The target is a SKP1 component POZ domain-containing protein from Drosophila, possibly a single domain of it.

Target sequence: MSQPSQALQIRTSDGIVFDVCLEVAQQMGLTHSWLQSERGDLKCSDGPDDDANVMPLNRVRSDIFKLVLDWCQAVQTVDTPLEHKEMLQHQRSLFQRILTESNATDSTIFELIIAADYLNIDGLLQAGTQHVADVINGCDSVEAIRERFHIMYEGEIDE

Starting minibinder sequence: DDDILEILEEAIEQFEGNDKLAEVLRIFVRRFLKKNKDKNEEVVKRIEDILEELEEAKTADEDDNDDSIEGFIVLFAEFLDEFEELVEEEEEQ

Here is the predicted structure of the unmutated complex.
């Protein structure tokens, strides 16, 4: 039926192992480099949890990595060639959809952006940074920004 | 170039109460400066102007006045617009 696609096993910081198909892995600069320089024999990991062939992802938690994979899979579904500017707008819309469907908190959004930078996923990074800018621009005062992102003055104590 | 990054990181320390946000902002700046380093003197100069305005607003408003953060928001939004253009150029290569 479908040919078995090659997959990379990736272990997140909380120990969860994901099977990531090569088409998705190639969108992440970090995993692409891993496959080209650290690649052993993908077939020698047909057993579970072989650390020698599992790419460690020590800086990304599994719930964040799942969102990264959702992004990578959704980006692959572009049916027609888009001009660069239209692609950026599509990516922004995709990012918003992922946040809404996952009910992402600000902390999750920040971690997603940090993960995109670490994994070297430029489209996700661009969409995430635009989202933070939009949130900041939506605040009508500095006090609103501090409350929105829980920024406390030194020595300030909530009672 | 490297001096600009240090100045911006010092300005970003105002968000120290939210470490993840501060890290996100540092990521934005580092990528933006890296892409503009040798290719677009006007963009680098504009970034320098933005950073200088942030530092002046910060030092001028030391009490309860948070105009420095409001100025940072405006300049940061302009900074991200330039970041979008840099991503566009990278994809064309």
């Amino acid at each position: 039926m479908s040919q078995p696609s090659q997959a990379l096993q990736i272990r997140t910081s909380d120990g969860i192992v994901f099977d990531v198909c090569l088409e998705v892995a190639q969108q992440m600069g970090l995993t692409h480099s891993w496959l080209q320089s650290e690649r052993g024999d993908l077939k020698c990991s047909d057993g579970p949890d072989d650390d020698a062939n599992v790419m460690p992802l020590n800086r990304v938690r599994s719930d964040i990595f799942k969102l990264v994979l959702d992004w990578c899979q959704a980006v692959q579904t572009v049916d027609t060639p888009l001009e660069h500017k239209e692609m950026l707008q599509h990516q922004r819309s995709l990012f918003q959809r992922i946040l809404t469907e996952s009910n992402a908190t600000d902390s999750t959004i920040f971690e997603l952006i940090i993960a995109a930078d670490y994994l070297n996923i430029d489209g996700l990074l661009q969409a995430g940074t635009q989202h933070v800018a939009d949130v900041i621009n939506g605040c009508d005062s500095v006090e609103a920004i501090r409350e929105r992102f829980h920024i406390m003055y030194e020595g300030e104590i909530d009672e | 170039d490297d001096d600009i990054l240090e100045i911006l990181e010092e300005a970003i320390e105002q968000f120290e109460g939210n470490d993840k946000l501060a890290e996100v902002l540092r990521i934005f700046v580092r990528r933006f400066l890296k892409k503009n380093k040798d290719k677009n003197e006007e963009v680098v100069k504009r970034i320098e102007d933005i950073l200088e305005e942030l530092e002046e607003a910060k030092t001028a408003d030391e009490d309860d006045n948070d105009d420095s953060i409001e100025g940072f928001i405006v300049l940061f939004a302009e900074f991200l617009d330039e970041f979008e253009e840099l991503v566009e150029e990278e994809e064309e290569q």

Every structure and every effect on binding described here is a computed prediction, not a measurement.

With the starting binder as the baseline, what do Val87Asp and Glu89Ile in its helix 3 do? They are predicted to be tolerated, and the baseline stays. Val87 only grazes target His84 and Gln126, whereas Asp87 hydrogen-bonds to Gln126, with no evident net gain. Position 89 has no lasting contact in either form.

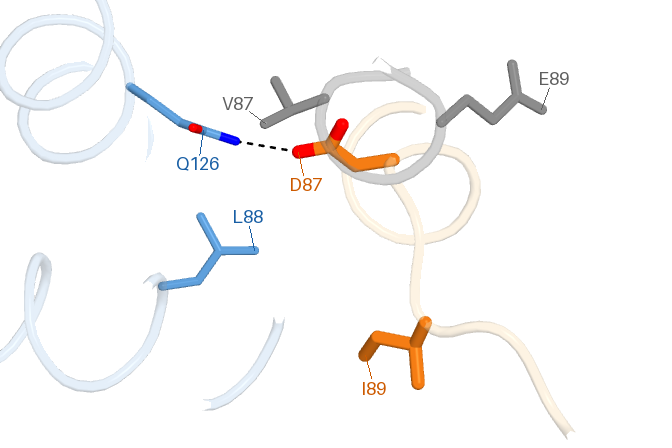
Val87Asp and Glu89Ile near target Leu88 and Gln126, with the old binder overlaid on the new pose, old side chains gray, new ones orange and target residues blue. Only one of the repeated predictions is pictured each time, with dashes for its possible hydrogen bonds; the text goes by what most predictions agree on, which may be fewer bonds.

How does a mutant with Leu80Ile and Glu84Ile in helix 3 compare? It scores about level with the baseline and is not kept. Ile80 holds target Ala133 but lets go of Thr129. Ile84 trades glutamate's contact with target Leu88 and salt bridge to Arg92 for packing against Gln130, suggesting that the bridge is dispensable.

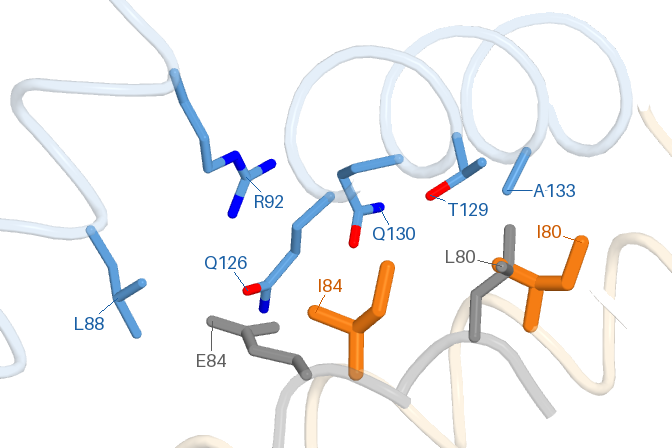
Glu84Ile and Leu80Ile among target Leu88, Arg92, Thr129, Gln130 and Ala133.

What follows from Leu21Gln in helix 1 and Glu91Leu in helix 3? The modelled interaction gets weaker. In the baseline, Leu21 lies against target Phe110 and Phe149, while Glu91 touches and hydrogen-bonds to target His84. The mutant cannot be placed reliably. A polar amide probably suits those aromatic rings poorly, though leucine's inability to make the histidine bond could also matter.

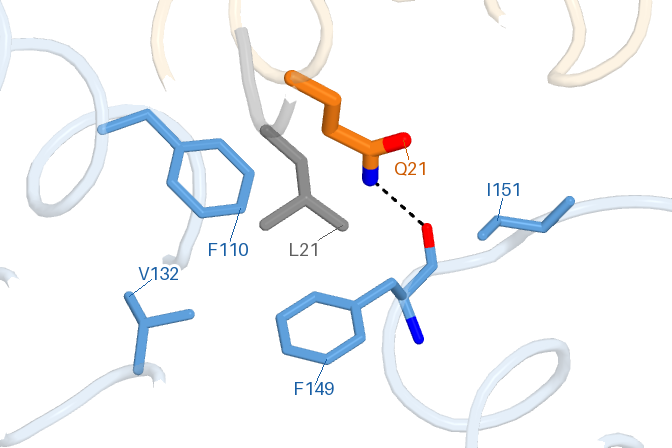
Leu21Gln beside target Phe110, Val132, Phe149 and Ile151.

And Leu21Ser, paired with Glu90Tyr in helix 3? Predicted affinity is lower, again with no dependable pose. Glu90 has no regular target partner to lose, so suspicion falls on small, polar Ser21. Both replacements of Leu21 fit the idea that target Phe110 and Phe149 need a hydrophobic neighbor.

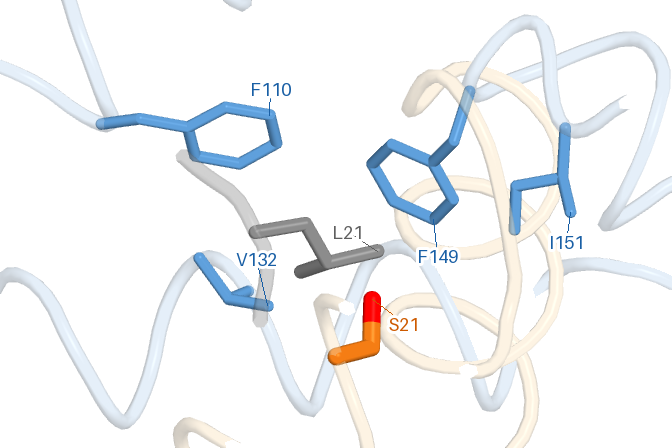
Leu21Ser, overlaid on the baseline pose, near target Phe110 and Phe149.

What is the effect of Ile27Leu in helix 1 with Phe76Tyr in helix 3? The pair is predicted to be damaging. Ile27 rests on target Ile114, Asp117 and Leu125, while Phe76 has no steady contact here. The altered branching or the added hydroxyl might disturb packing, but the mutant's pose is too uncertain to tell.

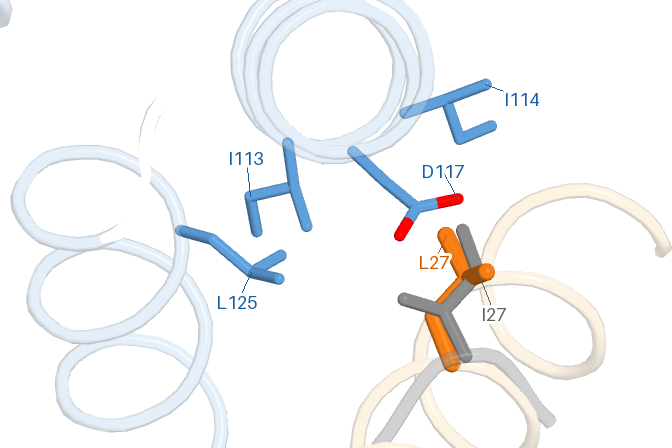
Ile27Leu with target Ile113, Ile114, Asp117 and Leu125.

Where do Ile69Met and Glu84Phe, both in helix 3, leave the binder? Predicted affinity is essentially unchanged, and neither edit is retained. Met69 meets target Val142 just as isoleucine does. Phe84 leaves target Leu88 and Arg92 for Thr129, Gln130 and Ala133, so new packing may offset the lost salt bridge.

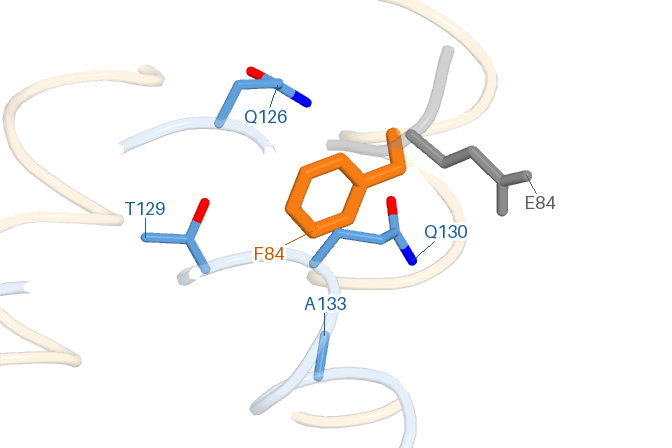
Glu84Phe near target Thr129, Gln130 and Ala133, with the old binder overlaid on the new pose.

What if Ile69Met comes with Phe15Tyr and Lys20Ile in helix 1? This mutant scores below the baseline, and its placement is unresolved. Beforehand, Phe15 touches target Ile151, and Lys20 lies along target Phe110 and Glu111. Since Met69 is tolerated in the previous mutant, the helix 1 edits are likelier causes: one adds a hydroxyl near a hydrophobic residue, and the other removes a positive charge near an acid.

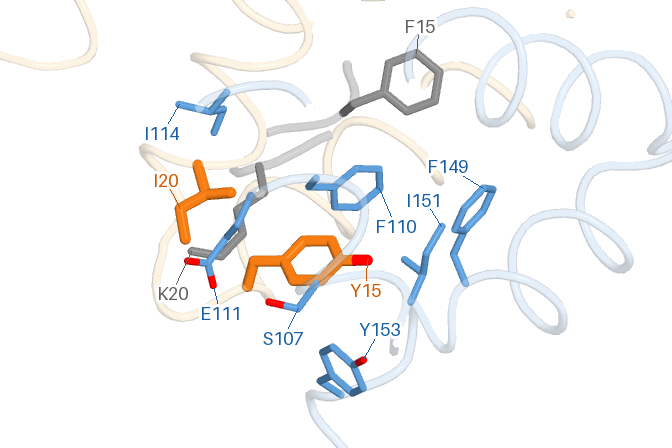
Lys20Ile and Phe15Tyr with target Phe110, Glu111, Phe149 and Ile151.

How do Phe15Met and Val24Met in helix 1 fare alongside Phe76Tyr? They weaken the modelled interaction and leave no trustworthy pose. Val24 nestles against target Phe110, Ile113 and Ile114, where a longer methionine may not fit. However, the ring that meets target Ile151 is gone too, and Tyr76 recurs from another weaker mutant, so the cause stays open.

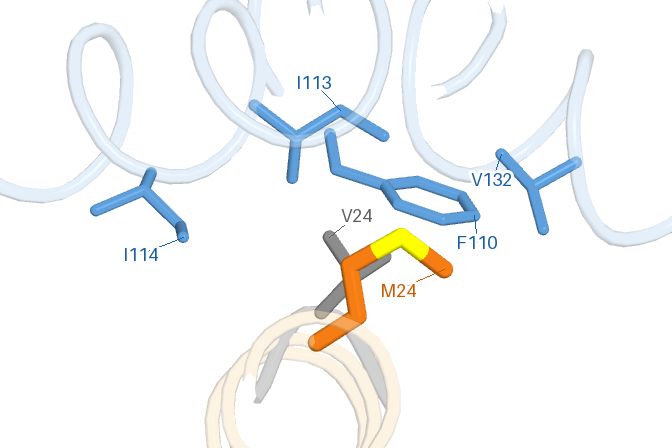
Val24Met among target Phe110, Ile113, Ile114 and Val132.

What happens with Phe15Thr and, at the end of helix 3, Glu92Asn? Predicted affinity is much higher, and this mutant becomes the baseline. Thr15 gives up the contact with target Ile151, and Asn92 merely brushes target Lys85, where glutamate has no steady partner. These local changes do not explain the gain.

The binder also shifts. Its Asn18 loses a hydrogen bond to the backbone of target Phe149, while its Lys20, Val24 and Phe28 gain packing on target Ile114, Val132 and Ala133, respectively. Helix 1 plausibly sits better on this hydrophobic surface, although neither edit can be credited alone.

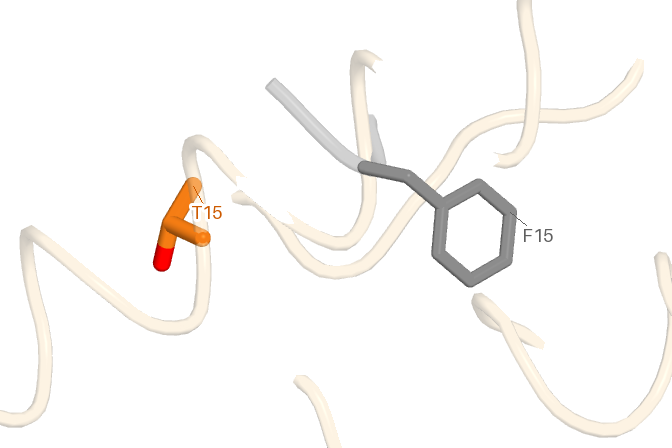
Phe15Thr, with the old binder overlaid on the new pose and no target residue close enough to draw.

How does this baseline respond to Phe28Leu in helix 1 and Glu70Leu in helix 3? The modelled interaction gets weaker. Leu28 keeps target Thr129 and Ala133 but exchanges Gln130 for Val132. Leu70 forfeits the salt bridge to target Arg146, still packs there and on Val142, and adds Ile145 and Ile151. As the pose moves, binder Lys20 loses target Ile114, and binder Ile73 replaces Phe76 against target Ile136. Either edit could be responsible.

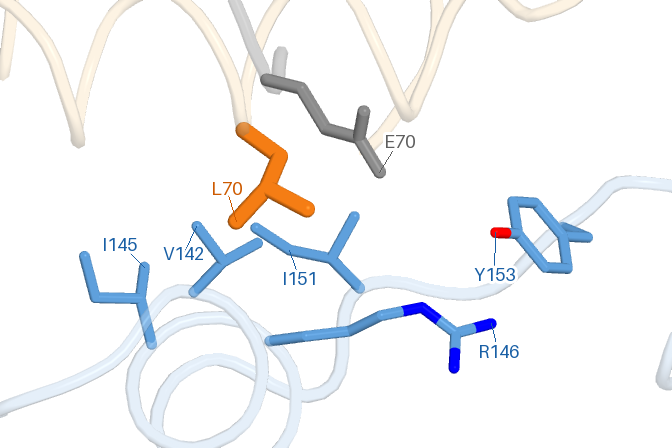
Glu70Leu beside target Val142, Ile145, Arg146 and Ile151.

What comes of Gly17Gln and Lys20Asn in helix 1? They are predicted to be advantageous, and both enter the baseline. Gly17 hardly reaches target Phe110, whereas Gln17 lies against the ring and hydrogen-bonds to the backbone of target Phe149. Asn20 retains target Phe110 and Ile114 but loses lysine's hydrogen bond to Ser107 and salt bridge to Glu111. Glutamine's new contacts may outweigh those losses.

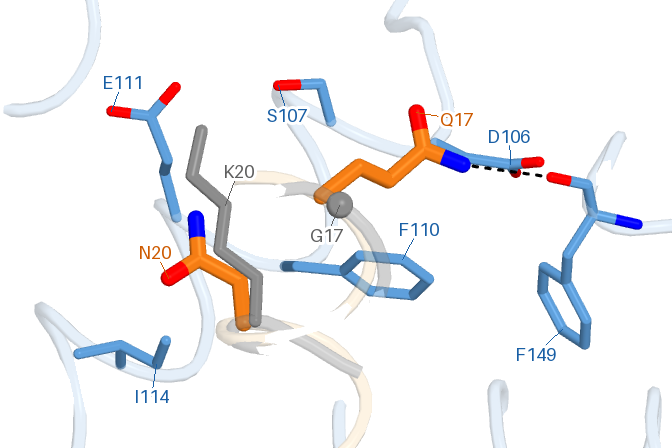
Lys20Asn and Gly17Gln with target Ser107, Phe110, Glu111, Ile114 and Phe149.

What about Arg26Lys in helix 1 with Val74Lys in helix 3? The mutant scores far below the baseline. Position 26 has no stable target contact either way, but Lys74 loses valine's hold on target Val142. Binder Ile27, Phe28 and Leu80 also lose target Thr129, Gln130 and Ala133, respectively. A charge beside a hydrophobic patch may unsettle both helices.

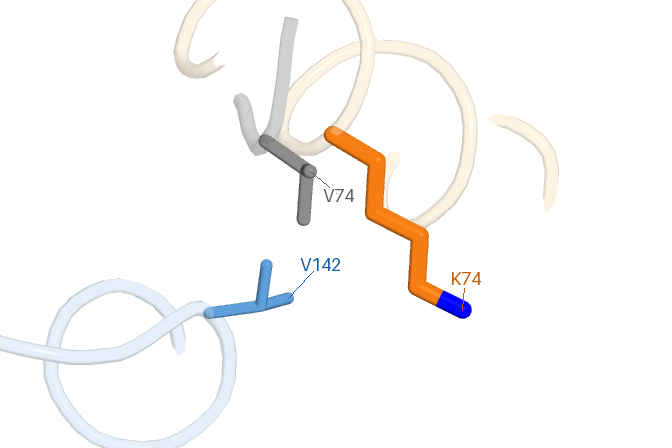
Val74Lys next to target Val142.

How do Glu70Gln and Val74Ile work together? The modelled interaction is about as strong as before, so the baseline stands. Ile74 preserves the hydrophobic contact with target Val142. Gln70 still lies against target Val142 and Arg146, with a hydrogen bond replacing the salt bridge, so a negative charge seems unnecessary here.

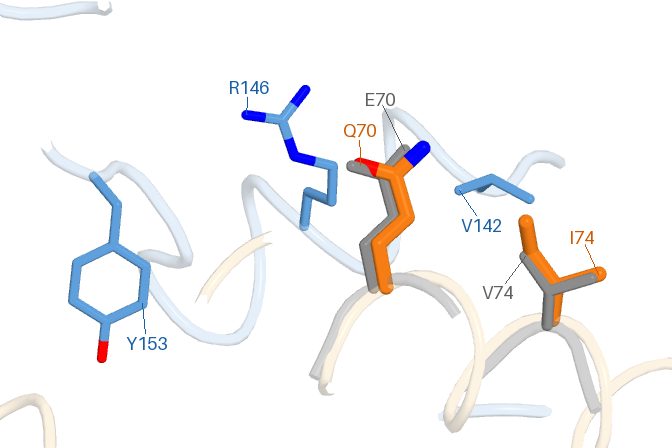
Glu70Gln and Val74Ile near target Val142, Arg146 and Tyr153.

And if Glu70Gln accompanies Phe28Leu? Predicted affinity is much lower. Leu28 loses target Gln130, and Gln70 is left with only a hydrogen bond to target Arg146. Binder Leu25, Ile27 and Phe76 part from target Ile136, Thr129 and Ala133, respectively. Gln70 is tolerated alongside Ile74, while both Leu28 mutants fall back, suggesting that the aromatic ring supports the surrounding packing.

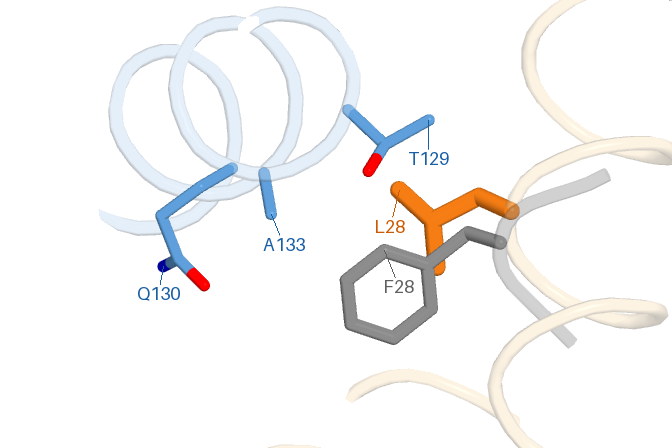
Phe28Leu against target Thr129, Gln130 and Ala133.

What results from Asn40Gly in a loop, plus Ser68Leu and Glu70Leu in helix 3? The modelled interaction gets stronger, and all three edits are carried forward. Positions 40 and 68 make no persistent target contact before or after. Leu70 again surrenders the salt bridge and extends its packing from target Val142 and Arg146 to Ile145 and Ile151.

Binder Asp66 now meets target Ile151, and binder Asp67 takes over the bridge to Arg146, albeit near the like charge of target Glu154. Binder Gln14 and Gln17 lose their hydrogen bonds to the target backbone, and Val24 loses target Ile114. Better hydrophobic coverage is a plausible, though not isolated, cause of the gain, which also points to Leu28 as the problem in the earlier Leu70 mutant.

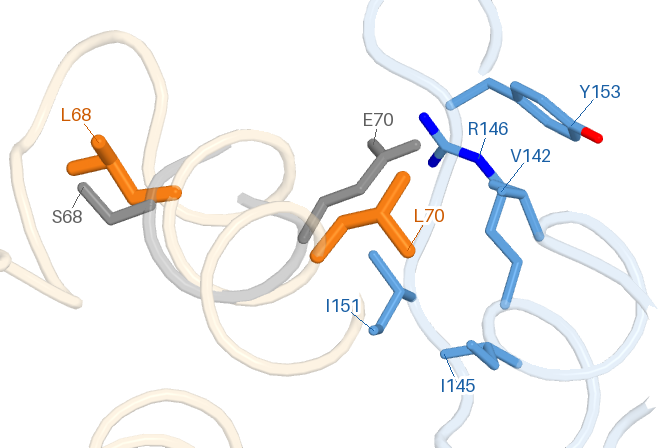
Glu70Leu and Ser68Leu with target Val142, Ile145, Arg146 and Ile151.

What do Asp81Gly, Glu84Tyr and Glu90Leu do in helix 3? They are predicted to be severely damaging. Tyr84 reaches target Asn137, whereas Glu84 by now has no steady partner. Faint contacts of Asp81 with target Asn137 and of Glu90 with target Leu88 vanish. Binder Val24 regains target Ile114, but binder Lys35, Asp67 and Ile73 lose their links to target Gln126, Arg146 and Phe149. Glycine may loosen the helix, or bulky tyrosine may displace it.

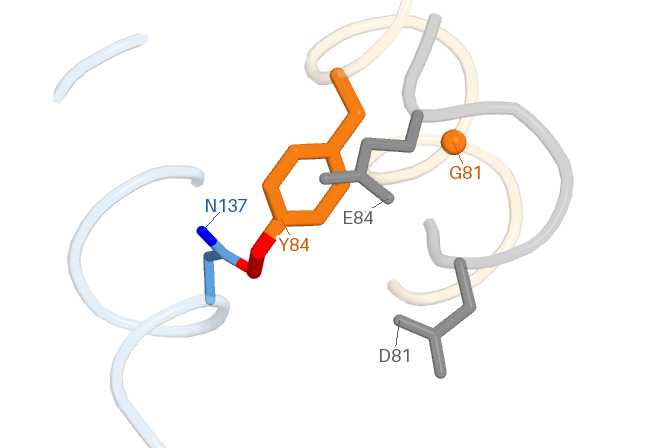
Glu84Tyr and Asp81Gly near target Asn137, with the old binder overlaid on the new pose.

How does the same helix take Asp66Gly, Gly71Ala and Glu78Lys? The modelled interaction becomes far weaker. Asp66 packs against target Ile151, but Gly66 only skims it and Arg146, and positions 71 and 78 remain unengaged. The pose shifts: binder Leu80 gains target Gln130, while binder Gln17, Val24 and Leu25 lose target Phe110, Val132 and Ile136. Edits in helix 3 thus appear able to unseat helix 1.

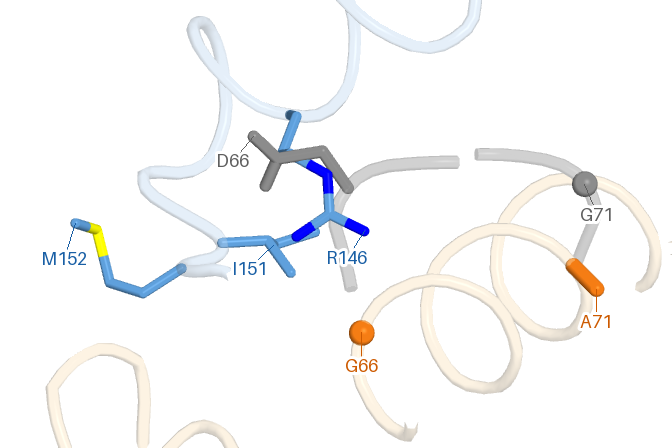
Asp66Gly and Gly71Ala near target Arg146, Ile151 and Met152, with the old binder overlaid on the new pose.

Where does a mutant with neighboring Glu84Tyr and Glu85Lys stand? It scores far below the baseline and has no reliable pose. Neither glutamate consistently touches the target, so contacts do not explain the drop. Tyr84 features in both this large decline and an earlier one, but never appears alone, and the similarly bulky Phe84 is tolerated in the starting design.

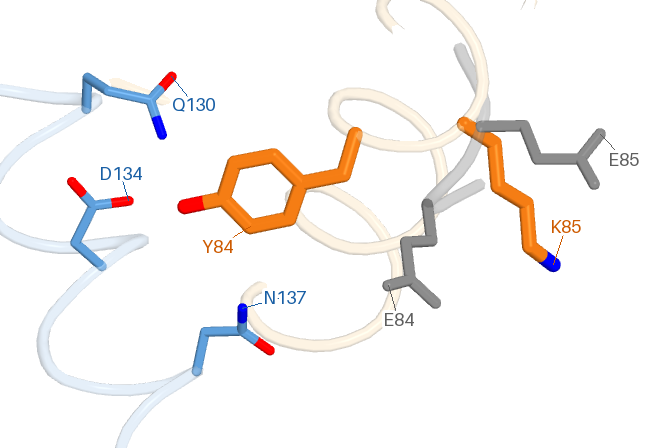
Glu84Tyr and Glu85Lys, overlaid on the baseline pose, near target Gln130, Asp134 and Asn137.

The best design overall carries Phe15Thr, Gly17Gln, Lys20Asn, Asn40Gly, Ser68Leu, Glu70Leu and Glu92Asn. Its predicted affinity is far higher than the starting binder's, and its interface is modelled with confidence.

Final sequence: DDDILEILEEAIEQTEQNDNLAEVLRIFVRRFLKKNKDKGEEVVKRIEDILEELEEAKTADEDDNDDLILGFIVLFAEFLDEFEELVEEEENQ

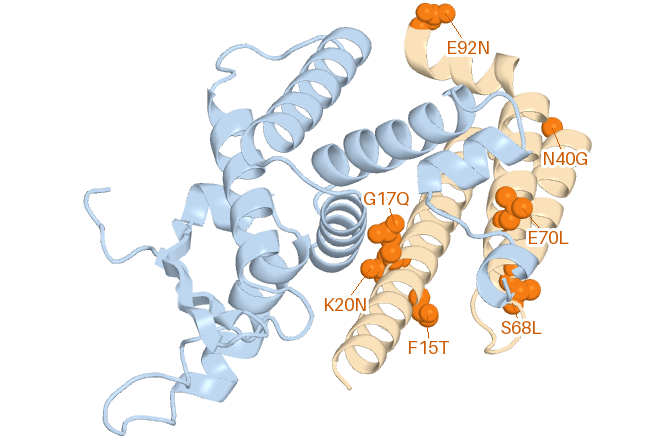
The final complex, with the target pale blue, the binder pale orange and side chains that differ from the start as orange spheres.

The predictions favor a binder that presents a largely hydrophobic face along helices 1 and 3. On helix 1, that means leucine at 21 for target Phe110 and Phe149, compact valine at 24 for target Phe110, Ile113 and Val132, leucine at 25 for target Ile136, isoleucine at 27 for target Leu125, and an aromatic ring at 28 over target Thr129, Gln130 and Ala133. On helix 3, Ile69, Leu70 and Ile73 cover the patch around target Val142, Ile145, Phe149 and Ile151, while Phe76 and Leu80 meet target Ala133.

Polar residues suit the edges: binder Gln17 and Asn20 beside target Phe110, binder Arg31 and Lys35 toward target Asp122 and Gln126, and binder Asp67 opposite target Arg146. Thr15 and Asn92 are favored as a pair despite making little contact. Although no edit is tested singly, the predictions argue against polar residues at binder position 21, leucine at 28, lysine at 74, tyrosine at 76 or 84, and new glycines in helix 3.